Fitting a nanobody to the helices of FliT

The chemical problem at this site was a mixed surface: leucines, valines and isoleucines lay among acidic and basic side chains, mostly on helices. A binder had to cover the greasy parts without stranding the charges. The target was FliT, a flagellar biosynthesis regulatory protein from Erwiniaceae.

Target sequence: MSHLPHVFETYQHLLSLSQNMLRLANDGEWDALIATEVDYVSAVEKMALVTQKHSLSDRTLQQIRPVLRHLIDNETEVKRLLQQRQDELSRLIAGSTTQRNVLHAYGNLSGQLLMPHDHN

Starting nanobody: QVQLVESGGGLVQAGGSLRLSCAASRSTFLIVRMGWYRQAPGKQRELVADITRRGSTNYADSVKGRFTIARDNAKNTAYLQMNSLKPEDTAVYYCNARTALLPDESLWGQGTQVTVSS

Predicted starting complex, target first:
């Protein structure tokens, strides 16, 4: 009803951010990925407020369910790619304090968004 | 599919403490609320405590001051510290998580038994 266009706009924004995060991860654009993840978390929180404030019909939920499943799957793949990159860096440059500080920074930010725990 | 894995239940004497853990199998920002329900034999499942990503908490009156819920967003894990346990706290404790808009996702744990002996 009066809130339905806002709901769809928010879903489209989430999907756009999610797809961009996946592309950035595939392209190895890690700094841009971190910035996009901040925007993604903000958009998720906005969506939660919208759904908390207004009950959505079962029909509306069924229409957006594929989108939400895609969002979860994309998050999983982004985390896999980031972990793969962290493992690769650790092997190639083991012992470098500078590179460990970069990995730790990603781990701290990803702790709010993605798989956060650093290596041992 | 996101699954929830509970741990930390068991047998404890009245007045004792237990800490329950609930970890989501996939790390996702879409889990906006995590918590516990409990079900004693012959009773309906009731909310015990829950917590949002931002740390806002809600407790059943019967556990206020004795139980503390916390959440580690980095690990996608919630913790329930249960102090001053009473025999009436004996129940199966089920972890629950709510996503932003997928209430029909399978977001219940299998349950962990908590038994408080007198």
């Amino acid at each position: 009803m009066s809130h339905l266009p806002h709901v769809f706009e928010t879903y489209q924004h989430l999907l756009s951010l999610s797809q961009n995060m996946l592309r950035l991860a595939n392209d190895g654009e890690w700094d841009a990925l971190i910035a996009t993840e901040v925007d993604y978390v903000s958009a998720v929180e906005k969506m939660a407020l919208v759904t908390q404030k207004h009950s959505l019909s079962d029909r509306t939920l069924q229409q957006i369910r594929p989108v939400l499943r895609h969002l979860i799957d994309n998050e999983t793949e982004v985390k896999r790619l980031l972990q793969q990159r962290q493992d690769e860096l650790s092997r190639l440059i083991a012992g470098s304090t500078t590179q460990r500080n970069v990995l730790h920074a990603y781990g701290n930010l990803s702790g709010q968004l993605l798989m956060p725990h650093d290596h041992n | 599919q996101v699954q929830l894995v509970e741990s930390g239940g068991g047998l404890v004497q009245a007045g004792g403490s237990l800490r329950l853990s609930c970890a989501a199998s996939r790390s996702t920002f879409l889990i906006v609320r995590m918590g516990w329900y409990r079900q004693a034999p012959g009773k309906q499942r009731e909310l015990v405590a829950d917590i949002t990503r931002r740390g806002s908490t809600n407790y059943a009156d019967s556990v206020k001051g004795r139980f503390t819920i916390a959440r580690d967003n980095a690990k996608n894990t919630a913790y329930l510290q249960m102090n001053s346990l009473k025999p009436e706290d004996t129940a199966v404790y089920y972890c629950n998580a709510r996503t932003a808009l997928l209430p029909d996702e399978s977001l219940w744990g299998q349950g962990t038994q908590v038994t408080v002996s007198s």

Every structure and binding outcome here was computed, and none was measured. Residues were numbered sequentially along each chain, without an antibody numbering scheme.

At the start, the binder's CDR1 lay against target residues from Y40 to V44 and from L71 to K79. Its CDR2 residue R54 formed a salt bridge with target E45, and its CDR3 reached target Y11, M47, T51, I64 and L68. Each mutant was made from the working design, the best so far, and compared with it. All swaps were in the binder.

Mutant 1. With R26L and D104W together, predicted affinity declined. In CDR1, R26 had touched target I72, formed a salt bridge with D73 and hydrogen-bonded to T76, while D104 in CDR3 had no stable partner. Leucine could supply neither polar bond, but the mutant had no reliable pose, and the two swaps could not be separated.

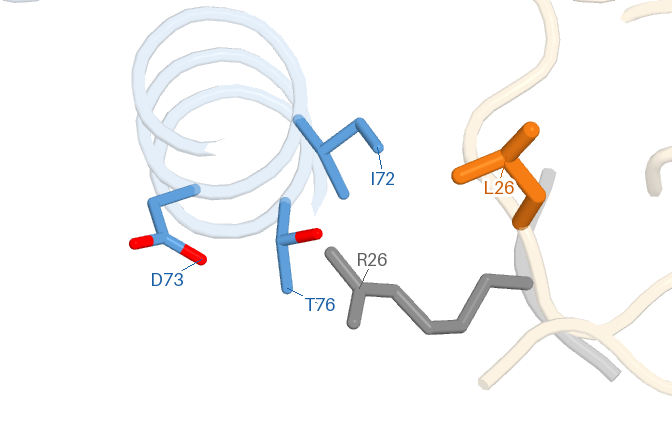
R26L near target I72, D73 and T76, with the old side chain gray, the new one orange and target residues blue. These views use one predicted model apiece and draw its polar contacts as dashes; the text counts only contacts that most of the models share.

Mutant 2. R26Y alone was predicted to be a weaker binder. Its placement was uncertain too. Tyrosine could still donate a hydrogen bond but, like leucine, lacked a positive charge, which suggested that the pairing with target D73 mattered.

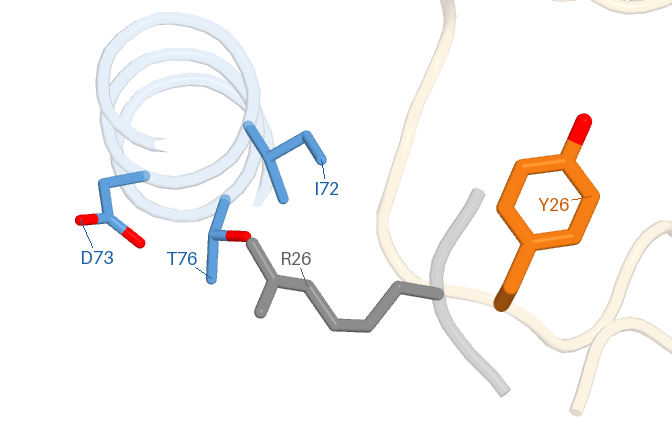
R26Y near target I72, D73 and T76.

Mutant 3. For L30W, the computed effect on binding was unfavorable. This CDR1 leucine had nestled against target V44, L71 and I72. No convincing complex emerged with tryptophan, perhaps because the patch suited a smaller, aliphatic side chain.

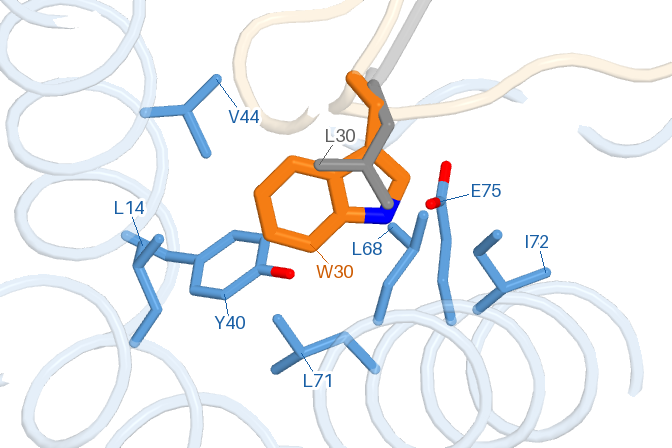
L30W among target residues including V44, L71 and I72.

Mutant 4. Modeling suggested that L101V left binding about the same, and it was not kept. The CDR3 leucine had reached target Y11, M47, I64 and L68, whereas the shorter valine met only L68. The contacts did not explain why this cost so little.

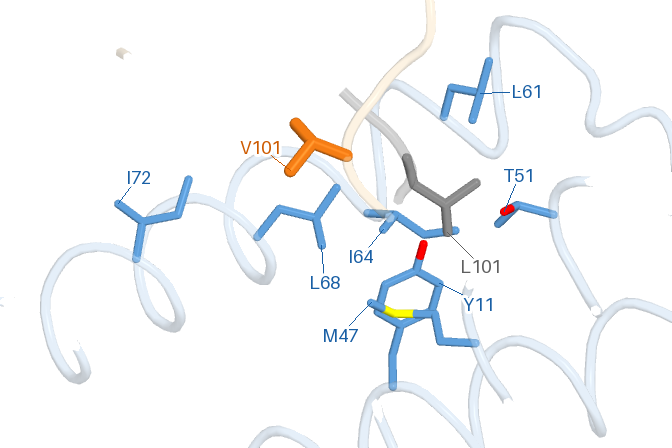
L101V with target residues including Y11, M47, I64 and L68.

Mutant 5. The expected effect of E105Q was weaker binding. E105, in CDR3, had only grazed target R65. Removing its charge may have removed an attraction to that arginine, but without a dependable pose this remained a guess.

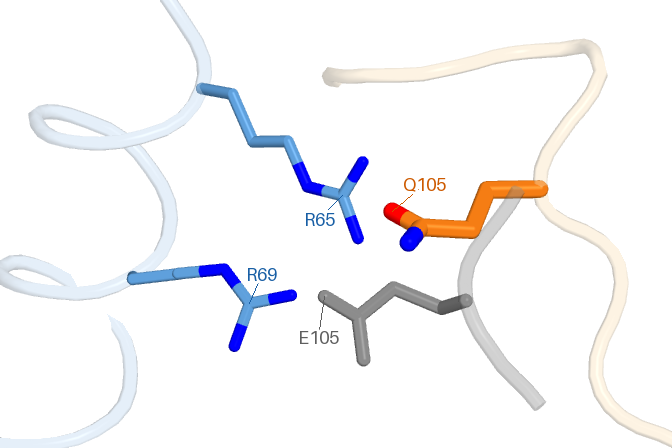
E105Q overlaid on the earlier design's pose, near target R65 and R69.

Mutant 6. A100L was dropped, as it was predicted to bind less well. The CDR3 alanine had rested against target M47, its backbone hydrogen-bonded to T51. Such a close approach plausibly left little room for leucine, though the mutant could not be placed with confidence.

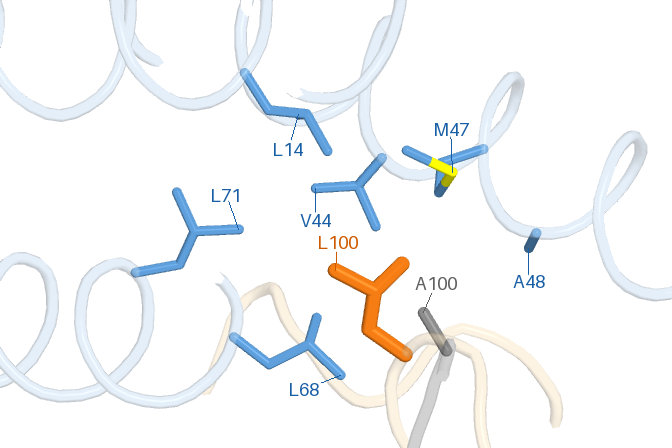
A100L among target residues including V44, M47 and A48.

Mutant 7. With P103K and D104A, predicted affinity fell. Neither original CDR3 residue had held a lasting target contact, and the mutant's pose was unresolved. Altered loop shape or charge might have been responsible, but the contacts offered no explanation.

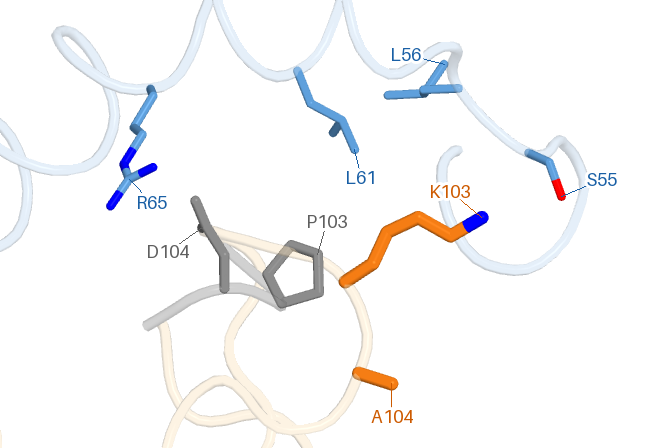
P103K and D104A overlaid on the earlier design's pose, near target S55, L56, L61 and R65.

Mutant 8. L30D with L101Y gave a weaker binder in the model. Both leucines had occupied largely nonpolar patches, around target L71 and I64 respectively. Burying a carboxylate or fitting a large ring could each have been costly, and no trustworthy pose distinguished them.

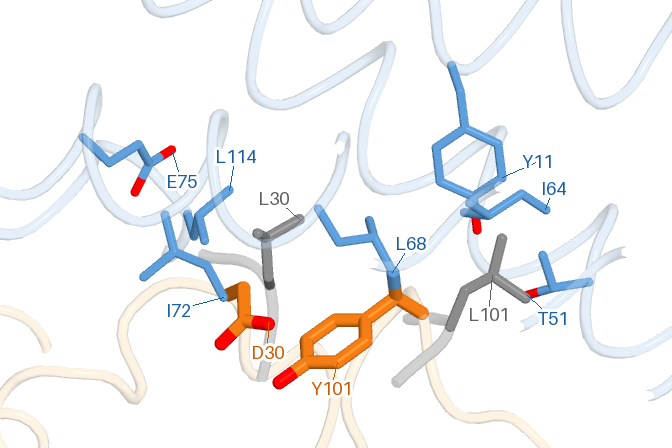
L101Y and L30D with target residues including Y11, I64, L68 and I72.

Mutant 9. L102V had an unfavorable predicted effect. This CDR3 leucine had leaned on target L68. Valine, shorter and branched nearer the backbone, may have lacked the reach, although its position was uncertain.

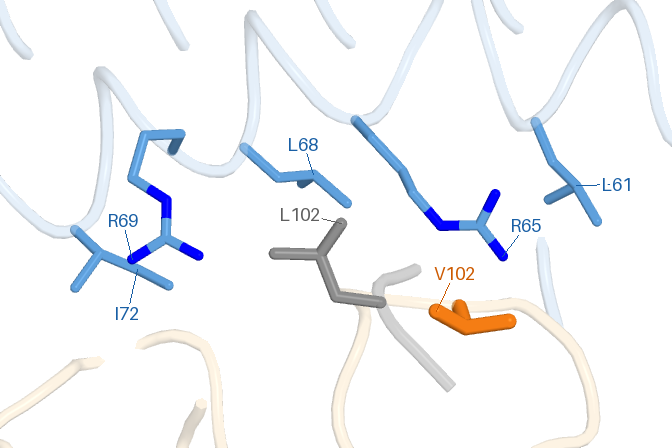
L102V near target residues including L61, R65 and L68.

Mutant 10. The model suggested that S27P with L30F loosened binding. In CDR1, S27 had touched and hydrogen-bonded to target K79, and L30 had covered V44, L71 and I72. Proline removed a hydroxyl and constrained the backbone, while phenylalanine added bulk. Either could have explained the failure to find a clear pose.

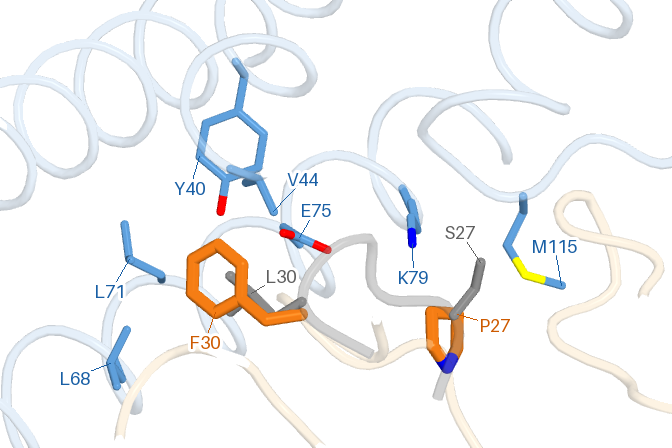
L30F and S27P overlaid on the earlier design's pose, near target residues including V44, L71 and K79.

Mutant 11. The expected effect of T99F was stronger binding, and the mutant became the working design. The CDR3 threonine had no consistent partner, whereas phenylalanine settled against target L68. The gain probably came from covering more of that leucine with a nonpolar ring.

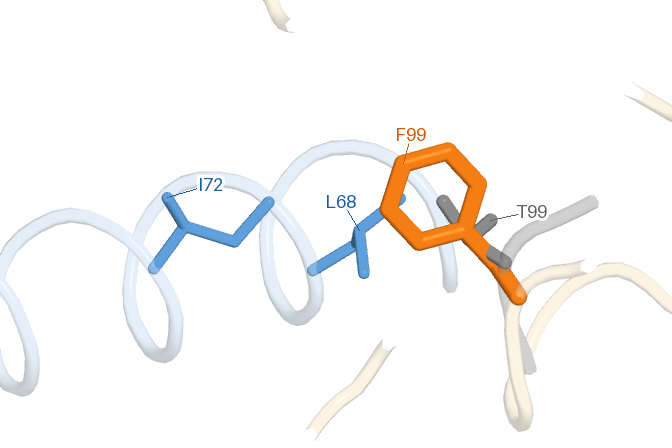
T99F beside target L68 and I72.

Mutant 12. F29K was kept, since it was predicted to bind better. The CDR1 phenylalanine had lain against target Y40, V41 and E75. Lysine retained the Y40 and V41 contacts and the backbone hydrogen bond to E75, and binder L101 newly reached target L71. Lysine's hydrocarbon stem could stand in for the ring while its charge may have suited the acidic surroundings, though no salt bridge appeared.

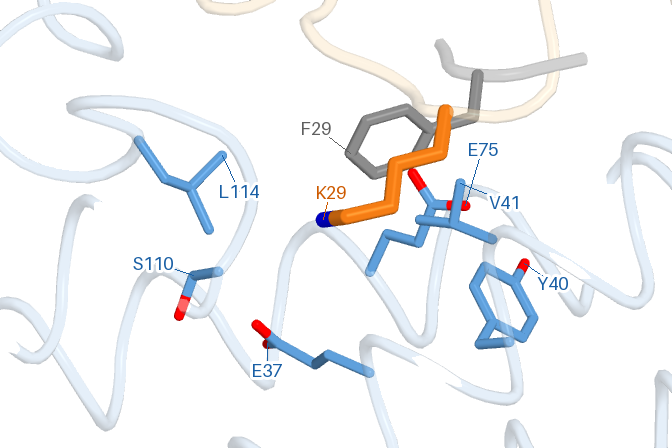
F29K with target residues including E37, Y40, V41 and E75.

Mutant 13. With R54S and P103G, predicted affinity improved, and both swaps were carried forward. Serine gave up the CDR2 salt bridge to target E45. P103 had by now rested on target T51, while glycine only brushed T51, Q52, H54 and L56. Binder T28, K29 and L102 gained contacts with target I72, E75 and L61 respectively, and binder E105 lost a salt bridge to R65. A more flexible CDR3 may have seated better, but neither swap was tested alone.

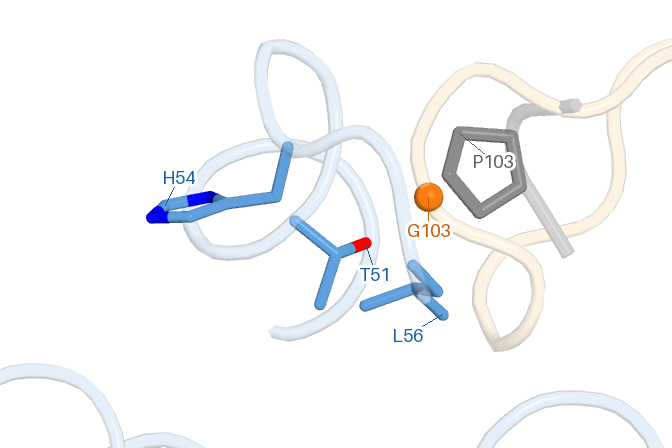
P103G near target T51, H54 and L56.

Mutant 14. K29S with L102G was predicted to be a far weaker binder. Serine hydrogen-bonded to target E75 but abandoned Y40 and V41, and glycine lost leucine's hold on L61 and L68. The pose shifted, and binder D104 lost the backbone hydrogen bond it had acquired with target H54. New contacts elsewhere, including with target I72 and K79, apparently could not replace the lost packing.

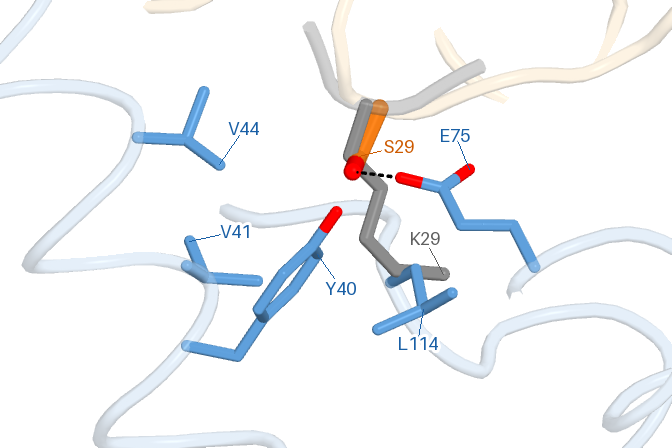
K29S with target residues including Y40, V41 and E75.

Mutant 15. The computed effect of L102R was strongly unfavorable. Leucine had spanned target L61 and L68, and arginine yielded no credible pose. A positive charge probably suited neither those leucines nor the nearby target R65.

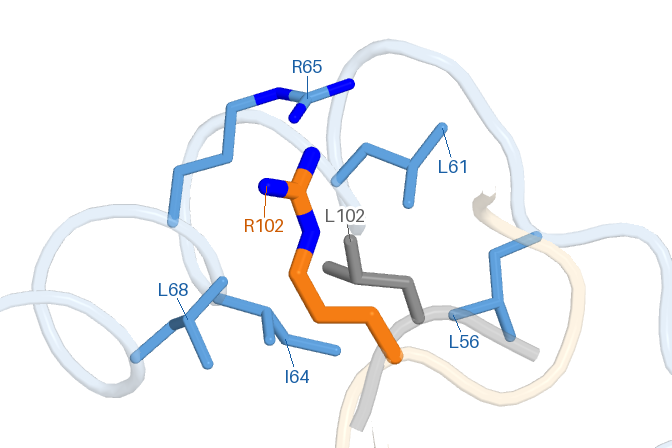
L102R overlaid on the earlier design's pose, near target residues including L61, R65 and L68.

Mutant 16. L102V, now in the newer working design, greatly loosened modeled binding. Valine kept target L61 but lost L68, and binder D104 came away from target H54. New salt bridges, from binder K29 to target E37 and binder E105 to target R65, did not compensate. Position 102 again seemed to need leucine's reach.

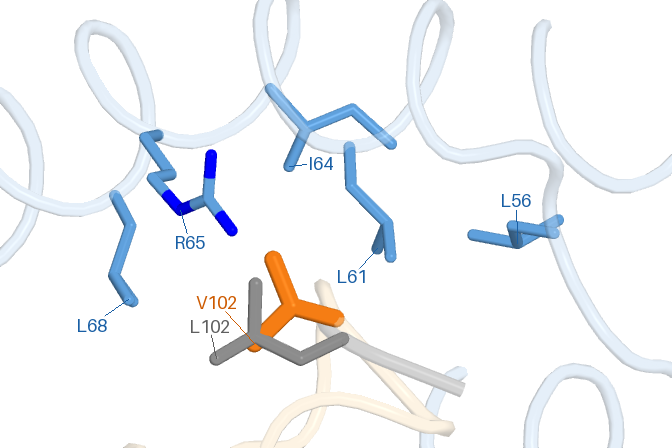
L102V near target residues including L61, I64 and L68.

Mutant 17. The expected effect of T28I was much weaker binding. The CDR1 threonine had touched target I72 and hydrogen-bonded to E75, whereas isoleucine, lacking a hydroxyl, merely skimmed E75. The same two salt bridges appeared, but contacts with target V41, V67 and H54 were lost. That hydroxyl may have helped to position the whole binder.

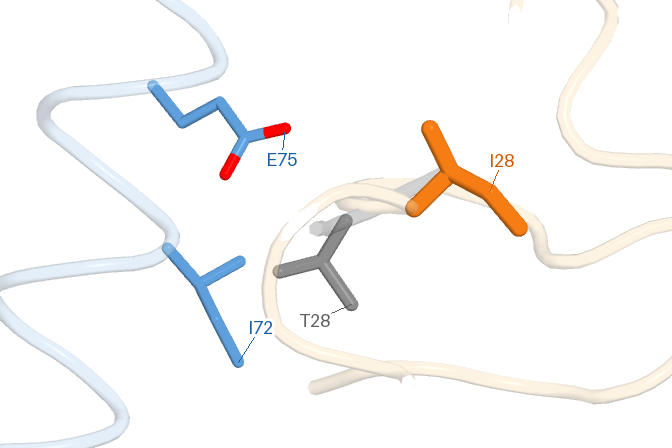
T28I beside target I72 and E75.

Mutant 18. G103T was dropped, with far worse predicted binding. Where glycine had made only glancing contact, threonine pressed against target T51 and Q52 and hydrogen-bonded to the T51 backbone. However, binder L101 lost target V67 and L71, and binder K29 lost its packing against E75. The added side chain may have hindered CDR3 from seating fully.

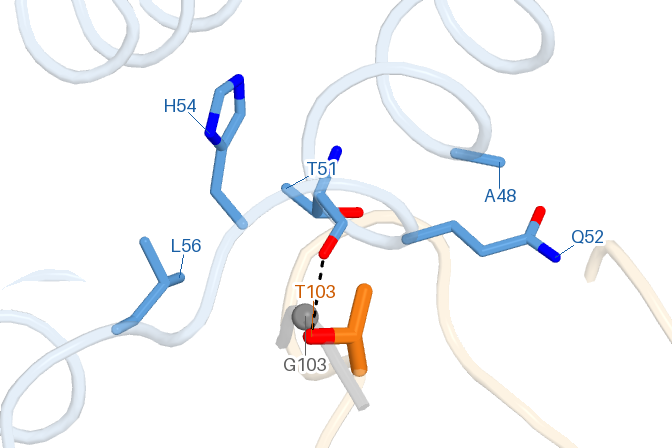
G103T near target residues including T51, Q52 and H54.

Mutant 19. With L101V and G103T, predicted affinity declined sharply. Valine kept target Y11, I64 and L68 but lost V67, L71 and the backbone hydrogen bond to Y11. Threonine leaned on target T51, while binder L102 and D104 lost L61 and H54 respectively. Because G103T alone had already fared far worse, valine's share was unclear.

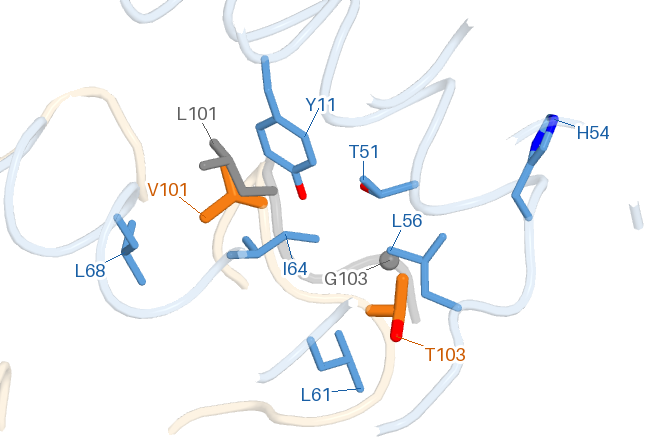
L101V and G103T with target residues including Y11, T51, I64 and L68.

The best design overall was mutant 13, carrying F29K, R54S, T99F and P103G. It had a confidently modeled interface and was predicted to bind far better than the starting nanobody.

Final nanobody: QVQLVESGGGLVQAGGSLRLSCAASRSTKLIVRMGWYRQAPGKQRELVADITRSGSTNYADSVKGRFTIARDNAKNTAYLQMNSLKPEDTAVYYCNARFALLGDESLWGQGTQVTVSS

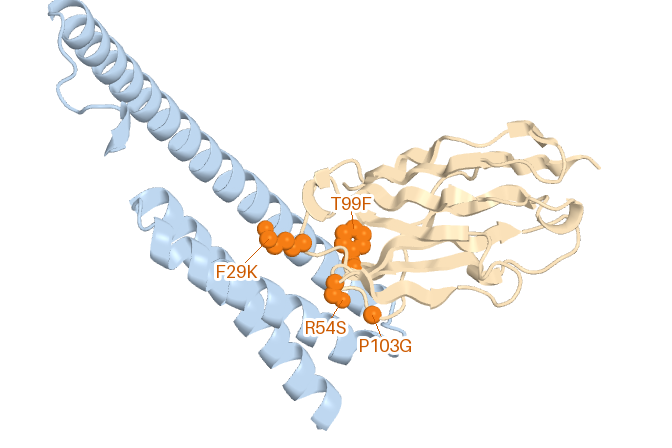
The final complex, with the target pale blue, the binder pale orange and side chains that differ from the start as orange spheres.

For this target, the predictions favored a nonpolar core around L68, covered by an aromatic ring at binder position 99 and leucines at 30 and 102. Binder L101 extended that core toward target Y11, I64, V67 and L71, although valine had been tolerated there early on. Polar groups were favored at the edge: arginine at binder 26 for target D73 and T76, threonine at 28 for E75, and lysine at 29 across Y40 and V41. In CDR3 they favored small residues near target T51, alanine at 100 and glycine at 103, with binder D104 hydrogen-bonding to target H54 and S55.

The predictions argued against bulk at binder 30 or 100, threonine at 103, a shorter or charged side chain at 102, and removing the charge at 26 or 105 or the hydroxyl at 28. Extra salt bridges did not rescue mutants that lost packing and the backbone bond to target H54.